Student: The target is a transcriptional regulator of anaerobic benzoate catabolism from Clostridia, or possibly one domain of it. Its site is a mostly helical surface that mixes nonpolar and charged side chains. The binder is a nanobody, numbered sequentially rather than by an antibody scheme.

Target: MEYFEILGIIVCEMRKEKKMSRKTLAMETGYSSTQIGRLERGKIKNPAYKMIAEIENVLDINMRSEIENFANKSDDKIAGIYKN

Starting binder: DVQLVESGGGLVQAGGSLRLSCAASGFTFKDHNMYWGRQAPGKGREWVSGIFVEDGFAAYASSVKGRFTISRDNAKNTLYLQMNNLKPEDTALYYCVKIVARRPGPGGPPTLYPYWGQGTQVTVSS

Computed backbone of the complex, before any changes:
């Protein structure tokens, strides 16, 4: 997967973790529900920095850190490192 | 506890097909996005496909699009990957993946990370 596909997964999963609809995230960030949906599905190959920054603010995440975590760590490694 | 158990791997000739299964337990399967990942020998982990509960949309890595089909059976708590027209470069350990959330402390936001199963080996001979 390319970084923008991982980014889309992170947006979708964090939004769902916060019990937020796609429409609500769209309203909070100032983008359309269609644009959020395309982002989440990895259909926006070069997302604008400002779009990502607004999503980071609304979801309270650091996108670079989340992408690095997905790309480099498994649950077993993460569980072992962070449970101690 | 989340458990993900993959099966259906094996040795297959190039151009052949396999169907992978993932038995899931320890969570409400129907409510969660599910993913397939893989790791080729000596390489990093790669996301292959995902299926999204909100709209039923399936996403694929460009290298497998048109050849692989992700699906799920919520009544059986099972995720599937139908792999057609297999190529030697598809040789990898294939994993079922779920995203889990952890909160590192009170008042902190959750941290997401992928939970990978143990994997099932797919080997494609030329």
């Amino acid at each position: 997967m390319e970084y923008f596909e991982i980014l889309g997964i992170i947006v979708c999963e964090m939004r769902k973790e916060k019990k937020m609809s796609r429409k609500t995230l769209a309203m909070e960030t100032g983008y359309s529900s269609t644009q959020i949906g395309r982002l989440e599905r990895g259909k926006i190959k070069n997302p604008a920095y400002k779009m990502i920054a607004e999503i980071e603010n609304v979801l309270d995440i650091n996108m670079r850190s989340e992408i690095e975590n997905f790309a480099n760590k498994s649950d077993d490694k993460i569980a072992g490192i962070y449970k101690n | 506890d989340v458990q993900l158990v993959e099966s259906g791997g094996g040795l297959v000739q190039a151009g052949g097909s396999l169907r992978l299964s993932c038995a899931a337990s320890g969570f409400t399967f129907k409510d969660h996005n599910m993913y397939w990942g893989r790791q080729a020998p000596g390489k990093g982990r790669e996301w292959v496909s995902g299926i999204f509960v909100e709209d039923g949309f399936a996403a694929y890595a460009s290298s497998v699009k048109g050849r692989f089909t992700i699906s799920r059976d919520n009544a059986k708590n099972t995720l599937y990957l139908q792999m057609n027209n297999l190529k030697p470069e598809d040789t990898a350990l294939y994993y079922c993946v779920k995203i889990v959330a952890r909160r590192p402390g009170p008042g902190g936001p959750p941290t997401l990370y992928p939970y990978w199963g143990q994997g099932t080996q797919v080997t494609v001979s030329s």

Tutor: All the structures and outcomes here are computed, not measured. Each mutant is compared with the template, the best design so far, which changes only when a mutant beats it.

Student: In the binder's CDR3, L112 rests against target E13 and M14. Is predicted binding worse after L112V?

Tutor: No, about the same. Valine keeps both partners and adds target I10, so a smaller nonpolar side chain seems adequate.

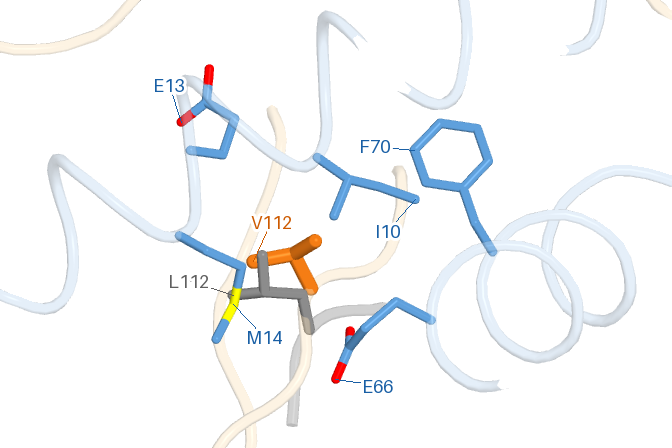
L112V near target I10, E13 and M14, with the old side chain gray, the new one orange and target residues blue. Throughout, dashed lines are the polar contacts of just the one model drawn; the text follows the consensus of the predictions, so the two can differ.

Student: Y35 in CDR1 touches target I9 and hydrogen-bonds to E13. Does the model have Y35V binding more tightly or more loosely?

Tutor: More loosely. Valine makes no lasting contact, and the binder settles differently. It is probably too short to reach I9, and it has no hydroxyl for E13.

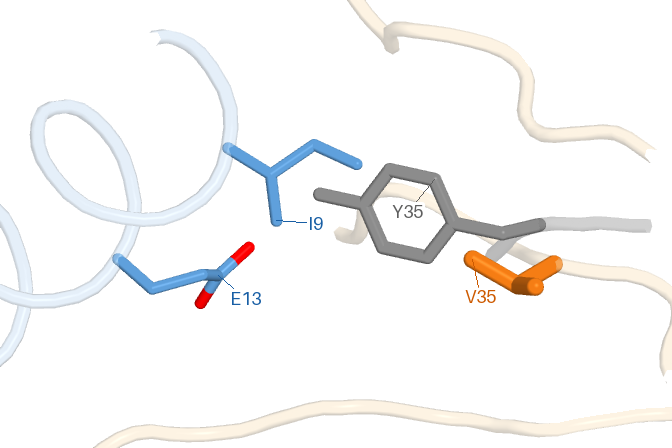
Y35V with target I9 and E13.

Student: E54 in CDR2 forms a salt bridge with target R15 but sits near the like-charged E40. Tighter or looser predicted binding after E54M?

Tutor: Looser, and the binder's placement becomes uncertain. Losing the attraction to R15 probably outweighs any relief from E40.

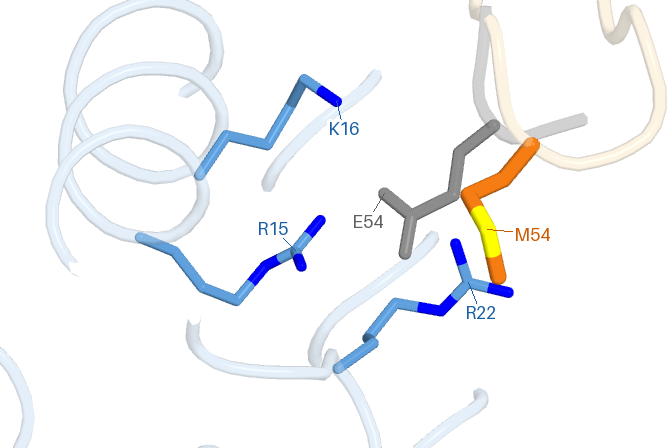
E54M with target R15, K16 and R22.

Student: Is L112D, replacing the leucine against target E13 and M14, predicted to bind worse?

Tutor: Yes, far worse, with no reliable binding arrangement. A negative charge would plausibly be repelled by E13 and poorly accommodated beside nonpolar M14.

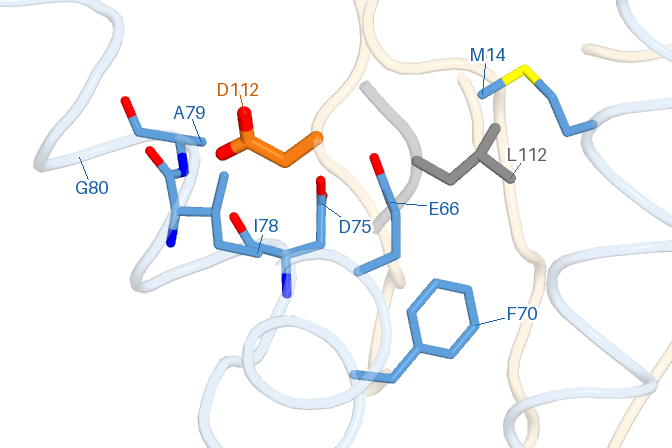
L112D laid onto the earlier design's pose, with target residues including M14, E66 and F70.

Student: Y115 in CDR3 has no persistent partner on the target. Is Y115H expected to bind more tightly or more loosely?

Tutor: Neither; it does about as well. Histidine finds no partner either, so this position seems to contribute little.

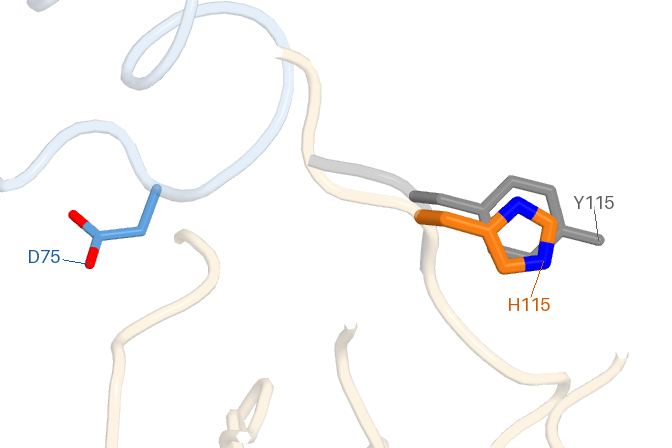
Y115H with target D75.

Student: N33 in CDR1 hydrogen-bonds to target E13, and F57 in CDR2 leans on R41 and K43. Tighter or looser in the model after N33V+F57Y?

Tutor: Looser, with no clear docking position. Valine's side chain cannot donate that hydrogen bond, which is a possible cause, but the two swaps cannot be judged separately.

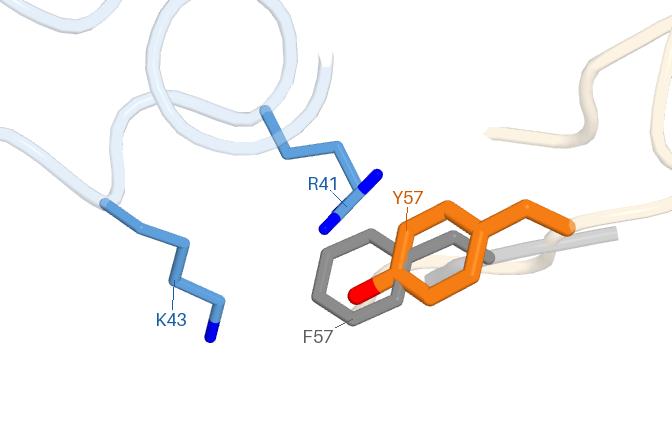
F57Y with target R41 and K43.

Student: Y35 contacts target I9 and E13, while P114 in CDR3 lies against F70. Is predicted binding worse after Y35L+P114L?

Tutor: No, about the same. The binder repositions, with L35 meeting target M1 and L114 grazing I78 and I81. The salt bridge to R15 goes, but binder D31 gains a backbone hydrogen bond to target K16. New contacts may offset the losses, so tyrosine at 35 is not indispensable in every arrangement.

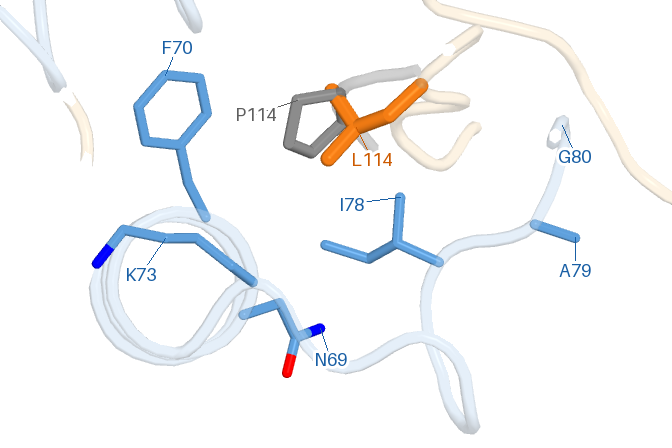
P114L with target residues including F70, K73 and I78.

Student: Does the model bind the target more tightly or more loosely with L112M, again at the leucine touching target E13 and M14?

Tutor: Neither, really. In an adjusted pose, methionine keeps both partners, reaches E17 and makes a backbone hydrogen bond to E66. Those additions bring no clear gain, so the template is still the starting design.

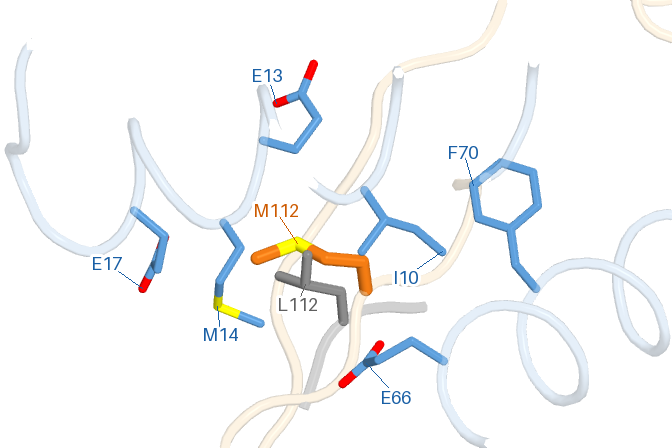
L112M with target residues including E13, M14, E17 and E66.

Student: L112M+Y113I pairs that swap with one at the neighboring tyrosine, which has no regular target contact. Tighter or looser predicted binding?

Tutor: Tighter, and this mutant becomes the template. M112 makes the same contacts as before, while I113 lies against target K73, probably along its hydrocarbon stem. As the binder shifts, its N33 meets target K16, and its R45 and E54 hydrogen-bond to the backbones of M1 and R22. Since L112M alone changes little, Y113I appears to make the difference, at least alongside methionine.

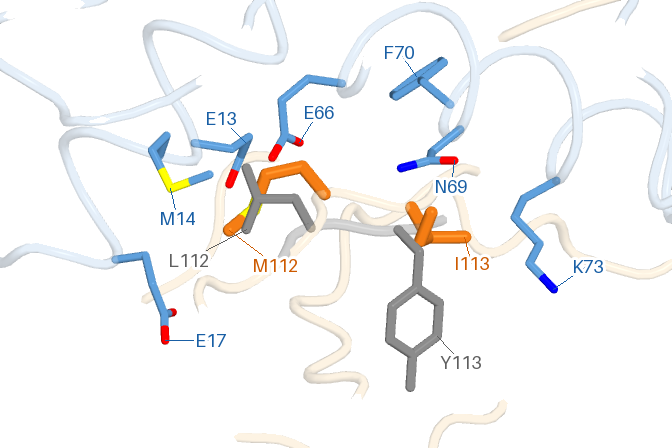
L112M+Y113I with target residues including M14, E17, E66 and K73.

Student: I99 in CDR3 nestles against target I9, E13 and F70. Is I99T modelled as a worse binder than this template?

Tutor: Yes, worse. Threonine still touches E13 and F70 and even hydrogen-bonds to E13, but it loses I9. The new polar bond apparently does not repay the lost nonpolar packing.

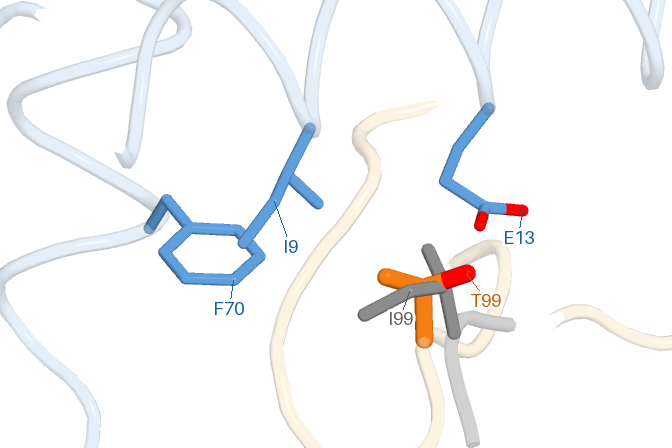
I99T with target I9, E13 and F70.

Student: F52 in CDR2 now touches target C12 and R41. Should we expect F52L to bind more tightly or more loosely?

Tutor: More loosely. Leucine keeps R41 but loses C12, and the binder moves, giving up the hydrogen bonds to the backbones of target M1 and R22. The broad aromatic ring may be better at spanning both partners.

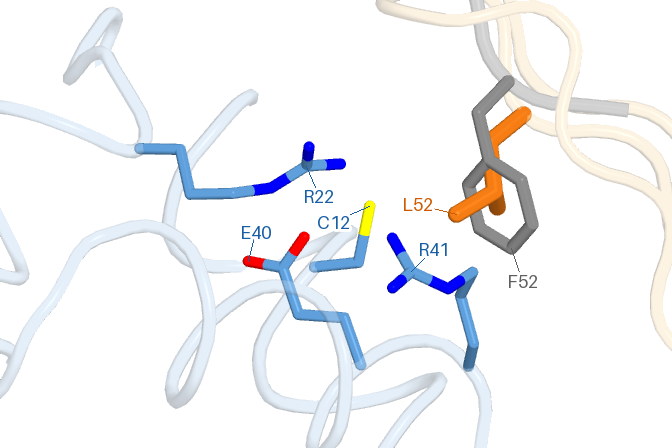
F52L with target C12, R22, E40 and R41.

Student: Y35 and I99 both contact target I9 and E13, and I99 also touches F70. Tighter or looser in the prediction after Y35S+I99R?

Tutor: Far looser, and no trustworthy complex emerges. Serine removes a large ring while arginine brings bulk and charge to a partly nonpolar patch. Either or both could be responsible.

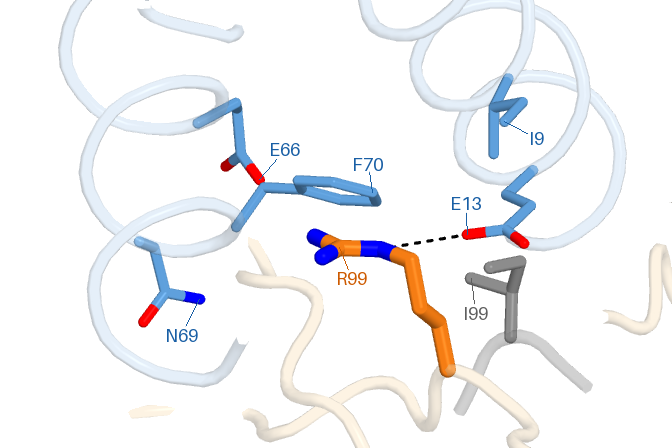
I99R with target residues including I9, E13 and F70.

Student: Is predicted binding worse after F52P, at the ring touching target C12 and R41?

Tutor: Yes, far worse. Proline holds neither partner, and binder E54 and D55 lose their bonds to target R22. Besides removing the ring, proline may distort CDR2.

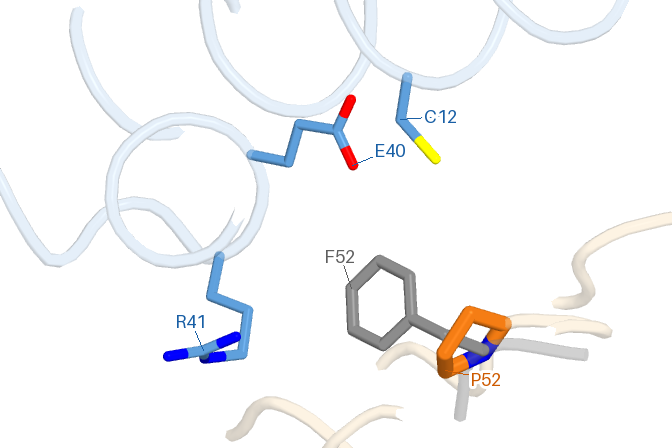
F52P with target C12, E40 and R41.

Student: N33 hydrogen-bonds to target E13 and touches K16. Does the model have N33H binding more tightly or more loosely?

Tutor: Much more loosely. Histidine touches C12, E13 and K16, but the hydrogen bond disappears, as does binder E54's bond to the backbone of target R22. A small, well-aligned donor seems to matter more than added contact.

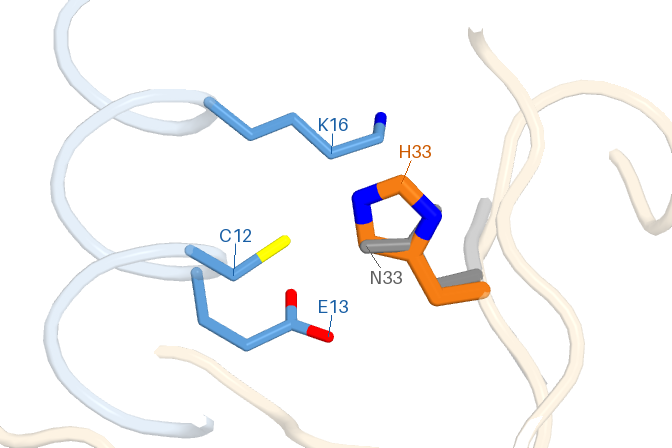
N33H with target C12, E13 and K16.

Student: Tighter or looser computed binding after I99P, at the isoleucine against target I9, E13 and F70?

Tutor: Far looser. Proline keeps all three partners, so its own contacts do not explain this. Elsewhere, binder N33 loses target K16 and binder F52 loses C12, which might reflect a change in backbone shape.

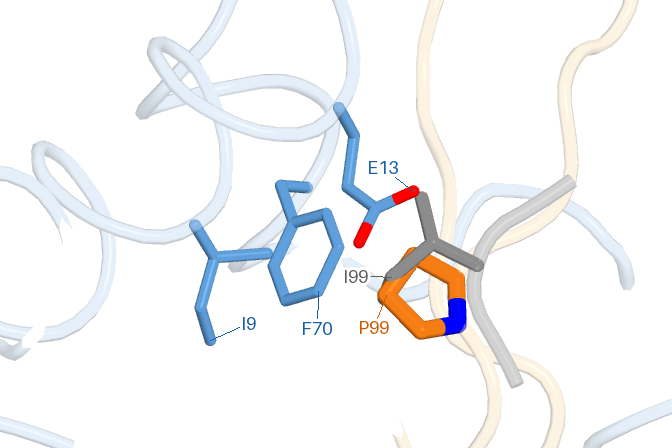
I99P with target I9, E13 and F70.

Student: P104 in CDR3 makes no lasting contact with the target. Is P104R predicted to bind worse?

Tutor: No, better, and it joins the template. Arginine has no lasting contact either, though binder P110 now touches target E17. The contacts leave the cause unclear; altered loop flexibility or longer-range attraction to acidic residues is possible.

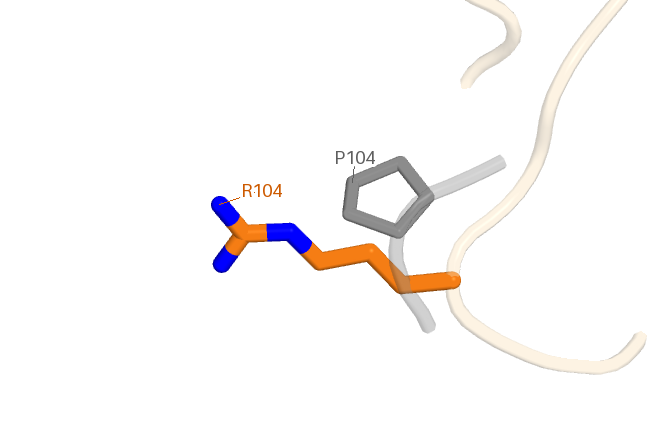
P104R, with no target residue close enough to be drawn.

Student: F57 now leans only on target R41. Is F57N expected to bind more tightly or more loosely?

Tutor: More tightly, so it is carried forward too. Asparagine has no stable partner, while in the framework W116 gains target M1 and R45 loses S74. That offers no obvious explanation, but the ring at 57 appears dispensable.

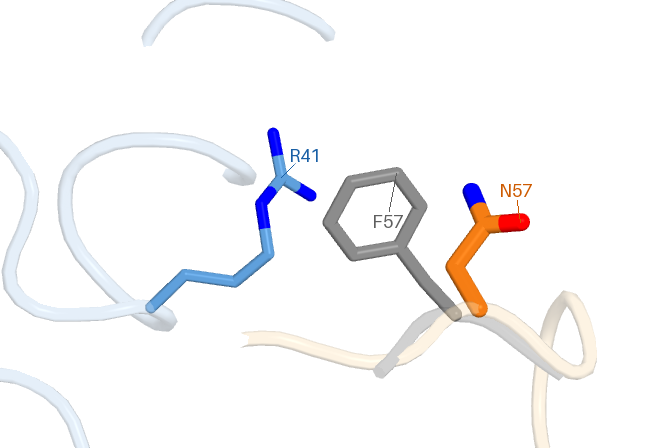
F57N with target R41.

Student: E54 pairs with target R15 and hydrogen-bonds to the backbone of R22. Tighter or looser predicted binding after E54F?

Tutor: Far looser. Phenylalanine only brushes R22, both polar links vanish, and the binder is displaced. As with methionine, a nonpolar side chain seems a poor substitute for an acid beside these arginines.

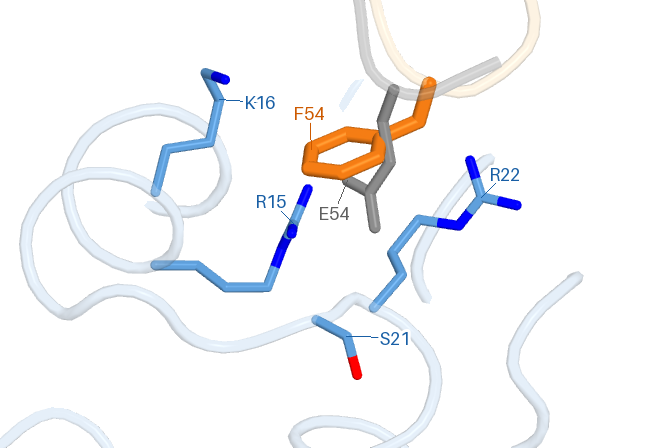
E54F with target R15, K16, S21 and R22.

Student: Which design comes out best overall?

Tutor: The one carrying F57N+P104R+L112M+Y113I. It is predicted to bind far better than the starting design, with a confidently modelled interface.

Final binder: DVQLVESGGGLVQAGGSLRLSCAASGFTFKDHNMYWGRQAPGKGREWVSGIFVEDGNAAYASSVKGRFTISRDNAKNTLYLQMNNLKPEDTALYYCVKIVARRRGPGGPPTMIPYWGQGTQVTVSS

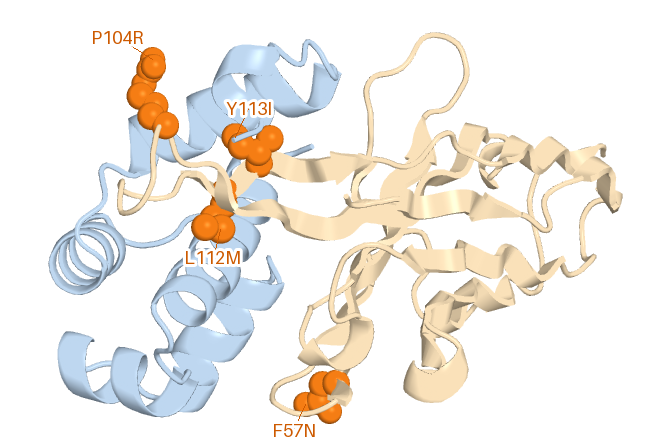
The whole final complex, with the target pale blue, the binder pale orange and side chains that differ from the start as orange spheres.

Student: So what does this target want from a binder?

Tutor: The predictions favor nonpolar packing on target I9 and F70 together with hydrogen bonds to E13. Binder I99 supplies packing, N33 supplies a compact donor, and Y35 does some of each. In CDR2, they favor an aromatic ring at 52 across target C12 and R41, and an acid at 54 for R15, with binder D55 pairing with target R22.

In CDR3, they favor a nonpolar side chain at 112 against target M14, whether leucine, valine or methionine, and isoleucine at 113 against K73 alongside M112. Asparagine at 57 and arginine at 104 are favored for less clear reasons, while 115 accepts tyrosine or histidine.

They disfavor an acid at 112, nonpolar replacements at 54, histidine at 33, valine at 35, leucine at 52, threonine at 99, and proline at either 52 or 99.